# Editing a minibinder against a Streptococcus YbgA family protein

The target is a YbgA family protein from Streptococcus, possibly a single domain of it.

Target sequence: MTNHHLKKAQKEWAYHKYWVMGHSQYHYNQIRLLFKGNEWDTDKDDLFWSYIEDAKTLEPTKETLTTAFQHMWGYFKKEATSNEKVAYKTYIENAFFYQKELAQLIKELAVKYQKDYLFNSKFFDEGF

Starting binder sequence: SAKKELEKLQKKYPTKEVKSFVRFLLSKGGKLTEKDYKEMKRMMEELRANGVTKIDVAALIQYTNEIIKAQ

Predicted structure:
């Protein structure tokens, strides 16, 4: 039985997912747990938004950026050209140092390969 | 081969900036300090300003690093 509040929350999570992953693995994991069981109530809704607000206060790290960029790269692995793969391989070696180059690469590939899930995301709109 | 690919890039961009960038990376032997990363970022911005694409900047780094690893 699907609840309209659950579907709305799922759309909000899809928008925020990679952005949160790049800021905090802990908050990413906590939000994932909220969506288990297919129930959504006001307590979960309050927790969801509090986790989003908490993640805003945390700066990206090499580890969170690596995880987020690796997950987003998964959309392109089969379609990327050799030159695009070389660029990714080079920049992912230090995701903190190359975070601007990685973000720009991923955003361009999301448009080029028409990955709606990515170019309709908070990451696409704001970066990290 | 990485050497051949690097030579192609240097012929595509026959500038002192690209030559200096490759020499910089080779001189560090794959061991970059925090100060080195700051200088590298400045050089990368200079390459971009001189028309080197972001894809080709990555390729310069990658193929130079492959040469370093082979030594």

Every structure and outcome below is a computed prediction, and none has been confirmed by experiment.

## Along the binder's fourth helix

Does the A58F variant represent an improvement in predicted binding to the target? No, it is a large regression, and the starting design remains the current lead. The binder's Ala58, in helix 4, nestles against the target's Ala87, Thr90 and Tyr91, with a backbone hydrogen bond to Thr90. With phenylalanine there, the binder has no reliable placement on the target. A space that suits a methyl group is probably too tight for an aromatic ring.

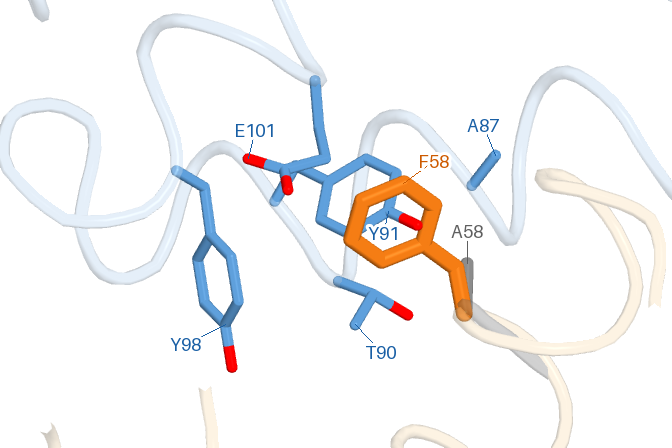
A58F overlaid on the earlier design's pose, with the old side chain in gray, the new one in orange and target residues, including Ala87, Thr90 and Tyr91, in blue. The close-ups each come from a single predicted structure, whose polar contacts are dashed; the text counts only contacts that most of the models share.

Judge the I55K variant: does predicted binding drop? Yes, it drops steeply, and the edit is set aside. The binder's Ile55, a turn before Ala58, rests against the target's Asn83 and Glu84. Lysine might look like a natural partner for that glutamate, yet the variant yields no trustworthy complex. The site may need a branched, nonpolar shape more than a complementary charge.

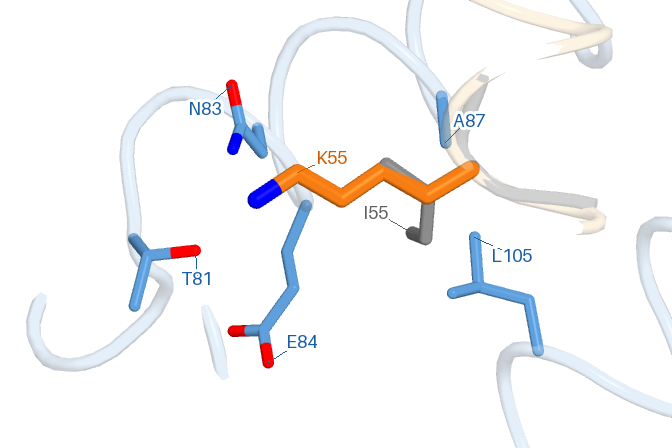
I55K overlaid on the earlier design's pose, near the target's Asn83, Glu84 and Leu105.

Would E66Q be considered an affinity-maturing change? No, predicted affinity stays about flat, so the current lead keeps Glu66. This position lies farther along helix 4, and neither glutamate nor glutamine makes lasting contact with the target. Removing a charge that has no partner across the interface seems to matter little.

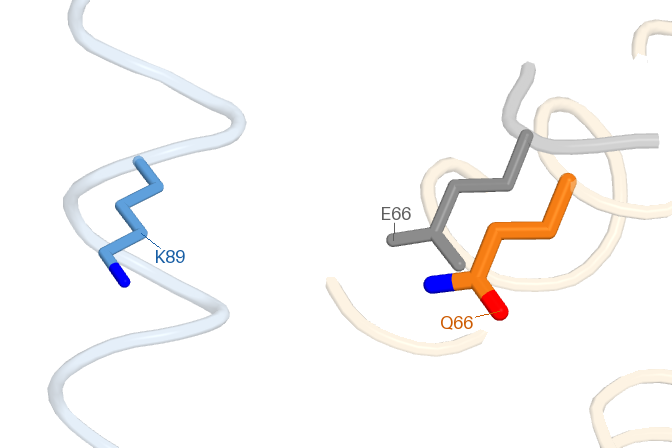
E66Q, shown with the target's Lys89.

Does predicted binding survive Q62H intact? Yes, and it improves, making this variant the current lead. The binder's Gln62, in helix 4, lies against the target's Val86 and hydrogen-bonds to Thr90. Histidine keeps the Val86 contact and gives up the hydrogen bond. Its flat, less flexible side chain may sit better on the valine, although the contacts alone do not explain the gain.

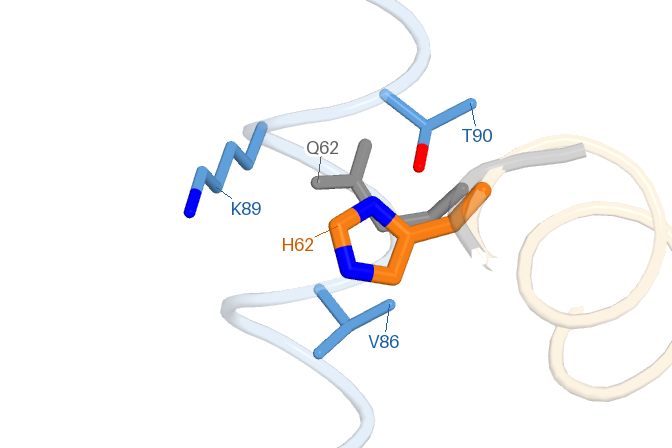
Q62H beside the target's Val86, Lys89 and Thr90.

Does A58R reduce the binder's predicted affinity for the target? Yes, it reduces it sharply, and Ala58 stays. In the current lead, this alanine touches the target's Ala87 and Tyr91, whereas the arginine variant finds no convincing way to dock. Arginine is long and charged, so it would plausibly both crowd this close approach and be costly to shield from water.

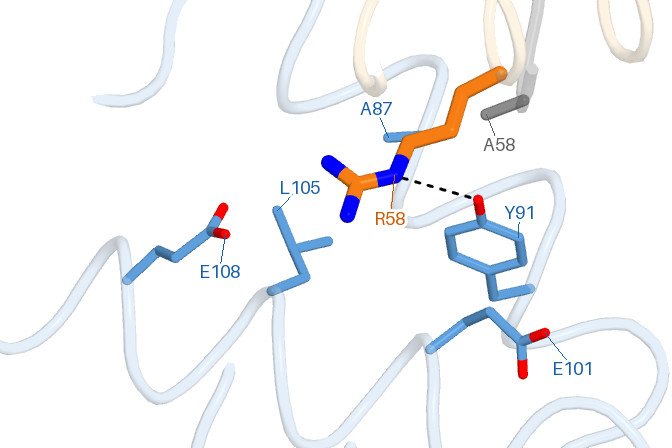
A58R with the target's Ala87, Tyr91, Glu101 and Glu108.

Is the A58S variant an improvement in modelled binding? No, it is a regression and is not kept. The binder's Ser58 still meets the target's Ala87 and Tyr91 and adds a backbone hydrogen bond to Thr90. Nearby, the binder's Lys54 and Ile55 lose their packing against the target's Glu108 and Glu84, respectively. Even one added hydroxyl may be enough to shift how helix 4 sits.

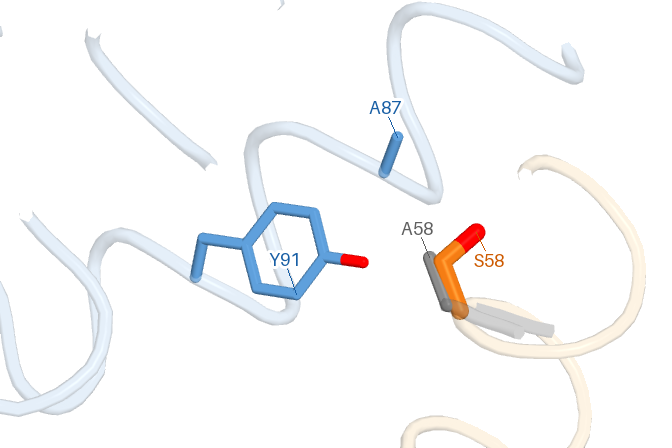
A58S next to the target's Ala87 and Tyr91.

Consider the I61M variant: does computed binding drop? Yes, it drops, and the current lead is unchanged. The binder's Ile61, a turn past Ala58, leans on the target's Thr90. Methionine reaches both Thr90 and Tyr98, while the binder's Ile55 loses touch with the target's Glu84. The extra reach brings no benefit, perhaps because a flexible, unbranched chain fills this space less snugly.

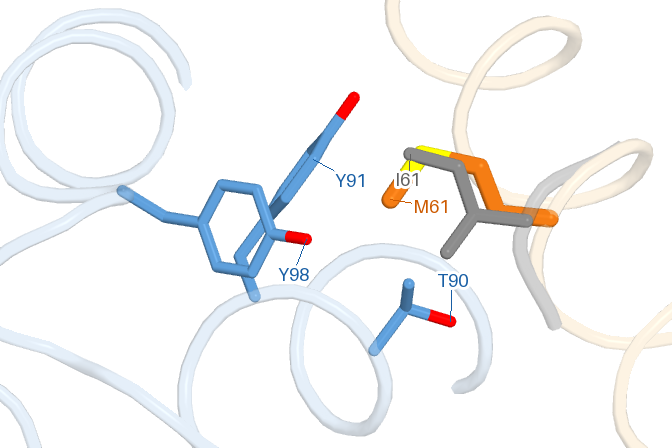
I61M among the target's Thr90, Tyr91 and Tyr98.

Would I61V count as an affinity-maturing change? No, it erodes predicted affinity, so the binder keeps Ile61. Valine touches the target's Thr90 just as isoleucine does, and the contacts offer no clear cause. Since valine is one carbon smaller, a reasonable inference is that it leaves the site underfilled.

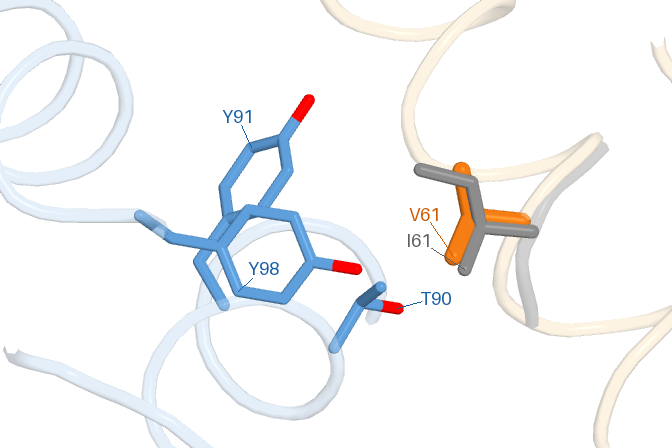
I61V with the target's Thr90, Tyr91 and Tyr98.

With His62 now in the binder, does predicted binding survive I55K intact? No, it weakens greatly, and the edit is again discarded. The binder's Ile55 still lies against the target's Asn83 and Glu84 in the current lead, and lysine once more leaves the docking uncertain. The same result in two backgrounds supports the idea that a long, charged side chain is a poor fit here.

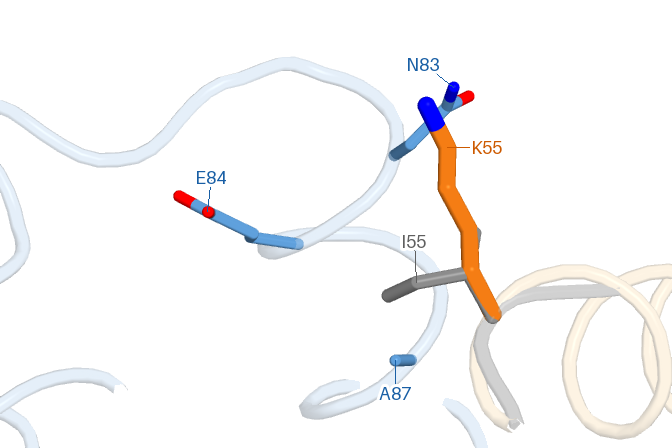
I55K overlaid on the earlier design's pose, beside the target's Asn83, Glu84 and Ala87.

## The binder's third helix at the target's Phe97

Does Y37L reduce the binder's predicted affinity? No, it raises it greatly, and the current lead becomes Q62H+Y37L. The binder's Tyr37, in helix 3, presses against the target's Phe97, and leucine does the same. A slimmer side chain may settle against that ring more easily, but the contacts do not account for so large a gain. The binder's Ile55 also parts from the target's Glu84 in this step, which suggests that this particular contact is dispensable.

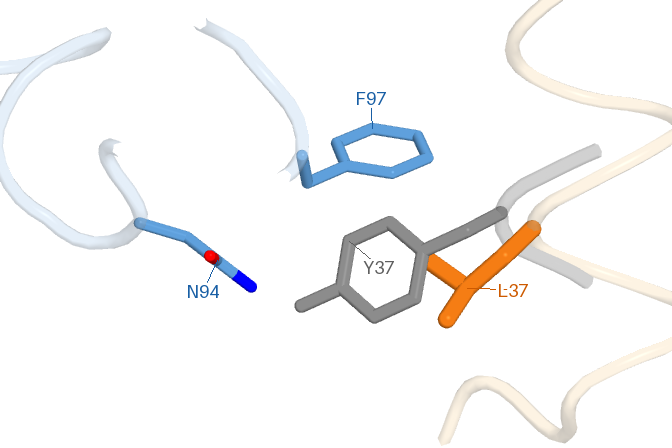
Y37L beside the target's Asn94 and Phe97.

## Around the target's Tyr91

On this new background, does A58S represent an improvement in predicted binding? No, it is a large regression, and alanine is retained. The binder's Ala58 here contacts the target's Ala87, Thr90 and Tyr91, with a backbone hydrogen bond to Tyr91. This time the serine variant cannot be placed with any certainty. Because serine is only a little larger than alanine, polarity may matter here as well as size.

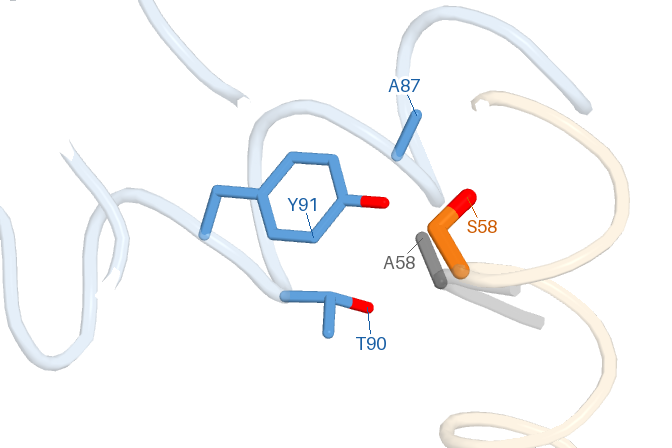
A58S among the target's Ala87, Thr90 and Tyr91.

Judge the K54V variant: does modelled binding drop? No, it climbs, and the current lead becomes Q62H+Y37L+K54V. The binder's Lys54, in helix 4, forms a salt bridge with the target's Glu108, lies along Gln104 and Leu105, and makes a backbone hydrogen bond to Tyr91. Valine forfeits the salt bridge, keeps the rest and adds packing against Tyr91 and Glu101. The binder's Ile55 also gains contact with the target's Leu105. Salt bridges exposed to water often contribute little, and closer packing appears to be worth more here.

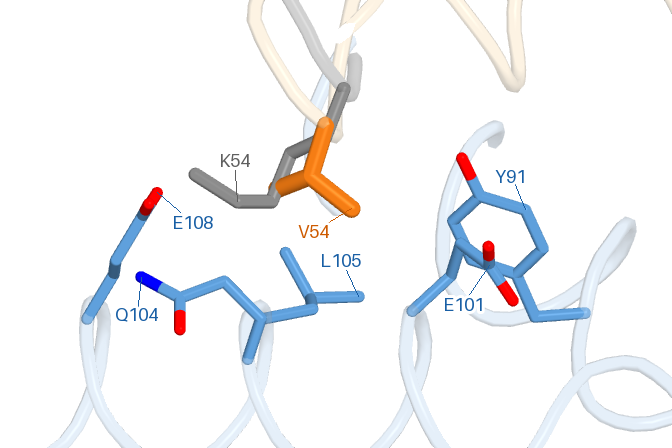
K54V with the target's Tyr91, Glu101, Gln104, Leu105 and Glu108.

Would V57I be expected to mature affinity? No, computed affinity stays roughly flat, and the binder keeps Val57. This helix 4 residue only grazes the target's Tyr91, and isoleucine does no more. The binder's Val54 loses its packing against that tyrosine at no evident cost, so the benefit of K54V probably does not rest on that contact alone.

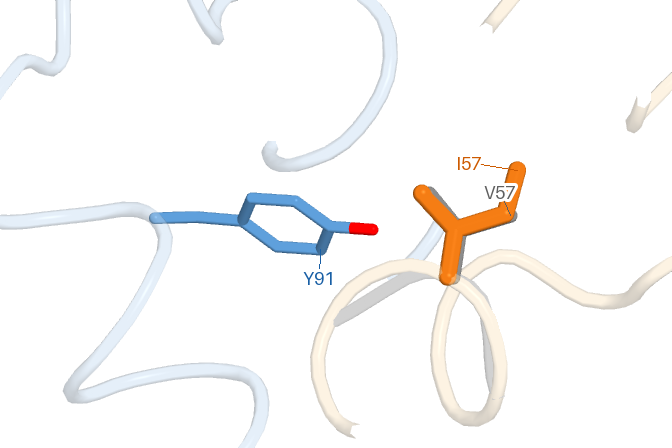
V57I near the target's Tyr91.

## Along the binder's third helix

Does predicted binding survive R48D intact? Yes, essentially intact, though without a gain the edit is not carried forward. The binder's Arg48, in helix 3, only brushes the target's Gln104 and Glu108, and the shorter aspartate has no consistent contact. The binder's Val54 again loses its packing against the target's Tyr91. Tolerance of a full charge reversal suggests that position 48 is peripheral.

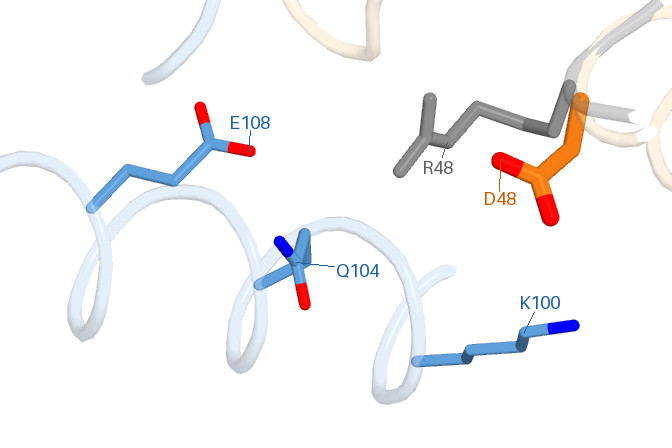
R48D with the target's Lys100, Gln104 and Glu108.

Does L37K reduce the binder's computed affinity? No, it leaves it about as is, and Leu37 stays in the current lead. Like leucine, lysine rests on the target's Phe97, presumably through the hydrocarbon part of its side chain. The binder's Glu45 comes close to the like-charged Glu101 of the target, with no clear net penalty. Taken with Y37L, this step suggests that Phe97 is better served by an aliphatic chain than by a tyrosine ring, even when that chain ends in a charge.

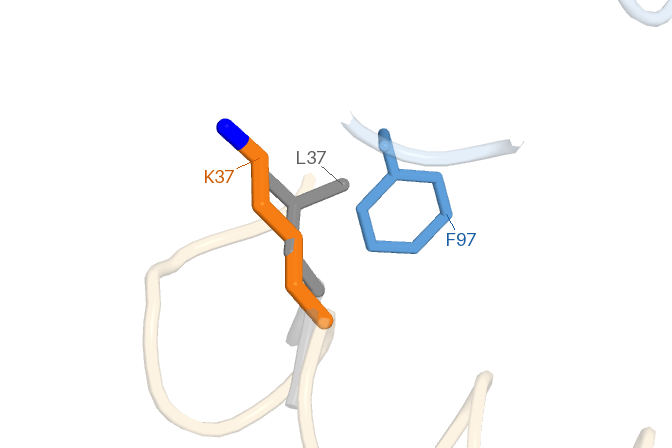
L37K beside the target's Phe97.

## The target-facing side of the binder's fourth helix

Does the A58L variant improve predicted binding? No, it is a severe regression, and the binder keeps Ala58. Leucine still touches the target's Ala87 and Tyr91, but lacks alanine's Thr90 contact and backbone hydrogen bond to Tyr91. The binder's Ile61 comes away from the target's Thr90 and Tyr98, and the binder's Met40 also leaves Tyr98. A new salt bridge from the binder's Arg48 to the target's Glu108 does not compensate. Leucine seems to act as a wedge, prying neighbouring residues off the target.

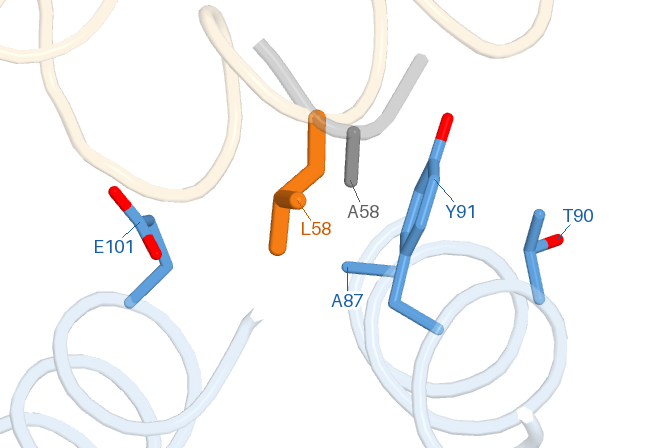
A58L among the target's Ala87, Thr90, Tyr91 and Glu101.

Consider the A58W variant: does predicted binding drop? Yes, it drops heavily, leaving the current lead in place. Where the binder's Ala58 fits against the target's Ala87, Thr90 and Tyr91, tryptophan gives no dependable bound arrangement. As with phenylalanine and leucine, the likely lesson is that added hydrophobic surface helps only where there is room for it.

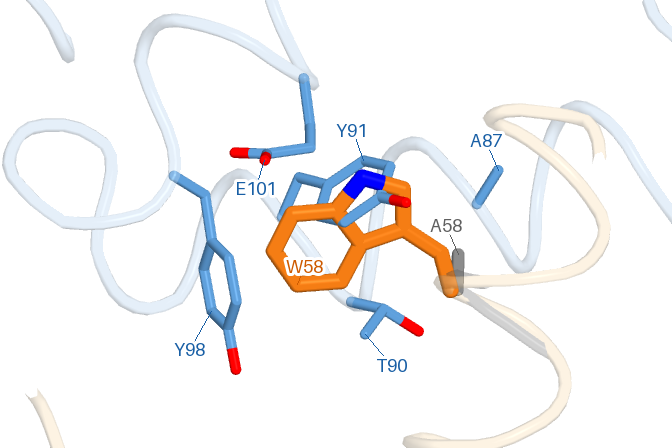
A58W overlaid on the earlier design's pose, with the target's Ala87, Thr90, Tyr91 and Tyr98.

Would I61L be considered an affinity-maturing change? No, predicted affinity is about level, so Ile61 remains. In the current lead, this binder residue touches the target's Thr90 and Tyr98, and leucine preserves both contacts. Leucine matches isoleucine in size and is also branched, which may explain why it is tolerated. Methionine and valine fare worse, though on an earlier background.

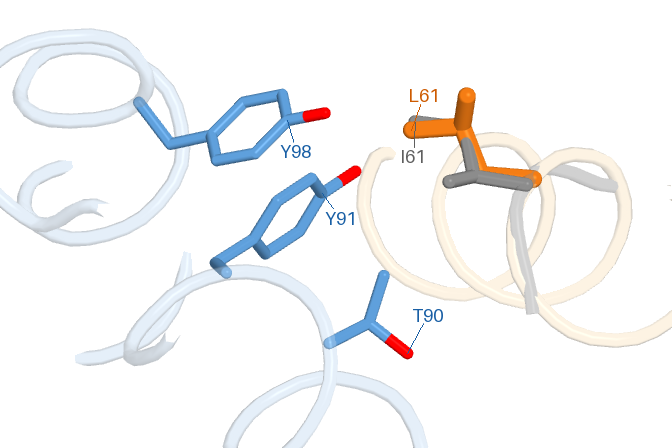
I61L beside the target's Thr90, Tyr91 and Tyr98.

Does modelled binding survive V54H intact? No, it weakens, and the binder keeps Val54. Histidine retains the backbone hydrogen bond to the target's Tyr91 and the contacts with Gln104 and Leu105, but loses valine's packing against Tyr91 and Glu101. The binder's Ala58 also loses its backbone hydrogen bond to the target's Tyr91, while the binder's Arg48 gains a hydrogen bond to the target's Gln104. Like lysine, histidine is larger and more polar than valine and probably seats less closely.

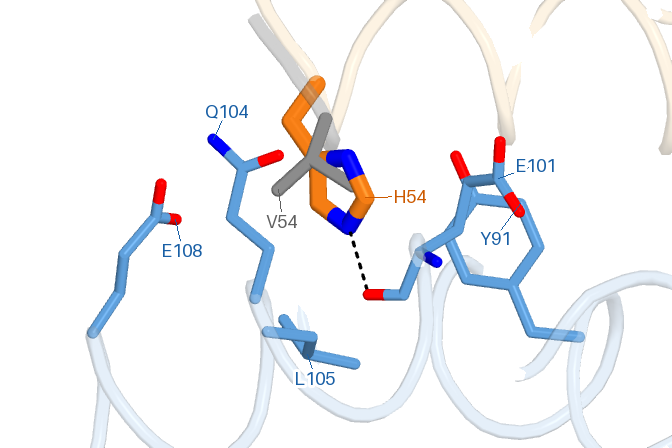
V54H with the target's Tyr91, Glu101, Gln104 and Leu105.

## The whole interface

The best design of the series carries Y37L+K54V+Q62H. Its predicted binding is far better than that of the starting design, and its interface is modelled with confidence.

Final binder sequence: SAKKELEKLQKKYPTKEVKSFVRFLLSKGGKLTEKDLKEMKRMMEELRANGVTVIDVAALIHYTNEIIKAQ

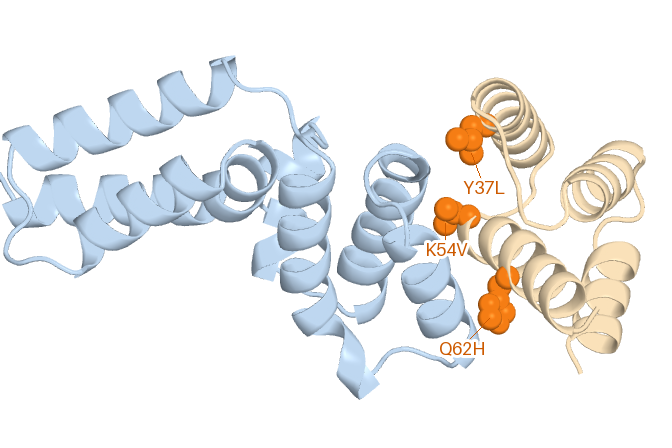
The whole final complex, with the target in pale blue, the binder in pale orange and the side chains changed by Y37L+K54V+Q62H as orange spheres.

The predictions favor a binder whose fourth helix lies close against the target's helical surface at Ala87, Thr90 and Tyr91. At binder position 58, they prefer alanine to every alternative tried. Around it, they favor branched, nonpolar side chains: valine at 54 against the target's Tyr91, Glu101, Gln104 and Leu105, isoleucine at 55 against Asn83 and Leu105, and isoleucine or leucine at 61 against Thr90 and Tyr98. At binder position 62, histidine is preferred to glutamine beside the target's Val86.

The binder's third helix covers the target's Phe97 and Tyr98. At binder position 37, leucine is strongly favored over tyrosine, and lysine does about as well as leucine. The binder's Met40, Lys41 and Met44 complete this patch, and its Glu45 forms a salt bridge with the target's Lys100, though no step tests those positions. The edits tried at binder positions 48, 57 and 66 make little difference.

The predictions argue against bulk or polarity at binder position 58, lysine at 55, methionine or valine at 61, and lysine or histidine in place of valine at 54. Overall, they appear to reward a close fit of modestly sized side chains more than an extra hydrogen bond or salt bridge.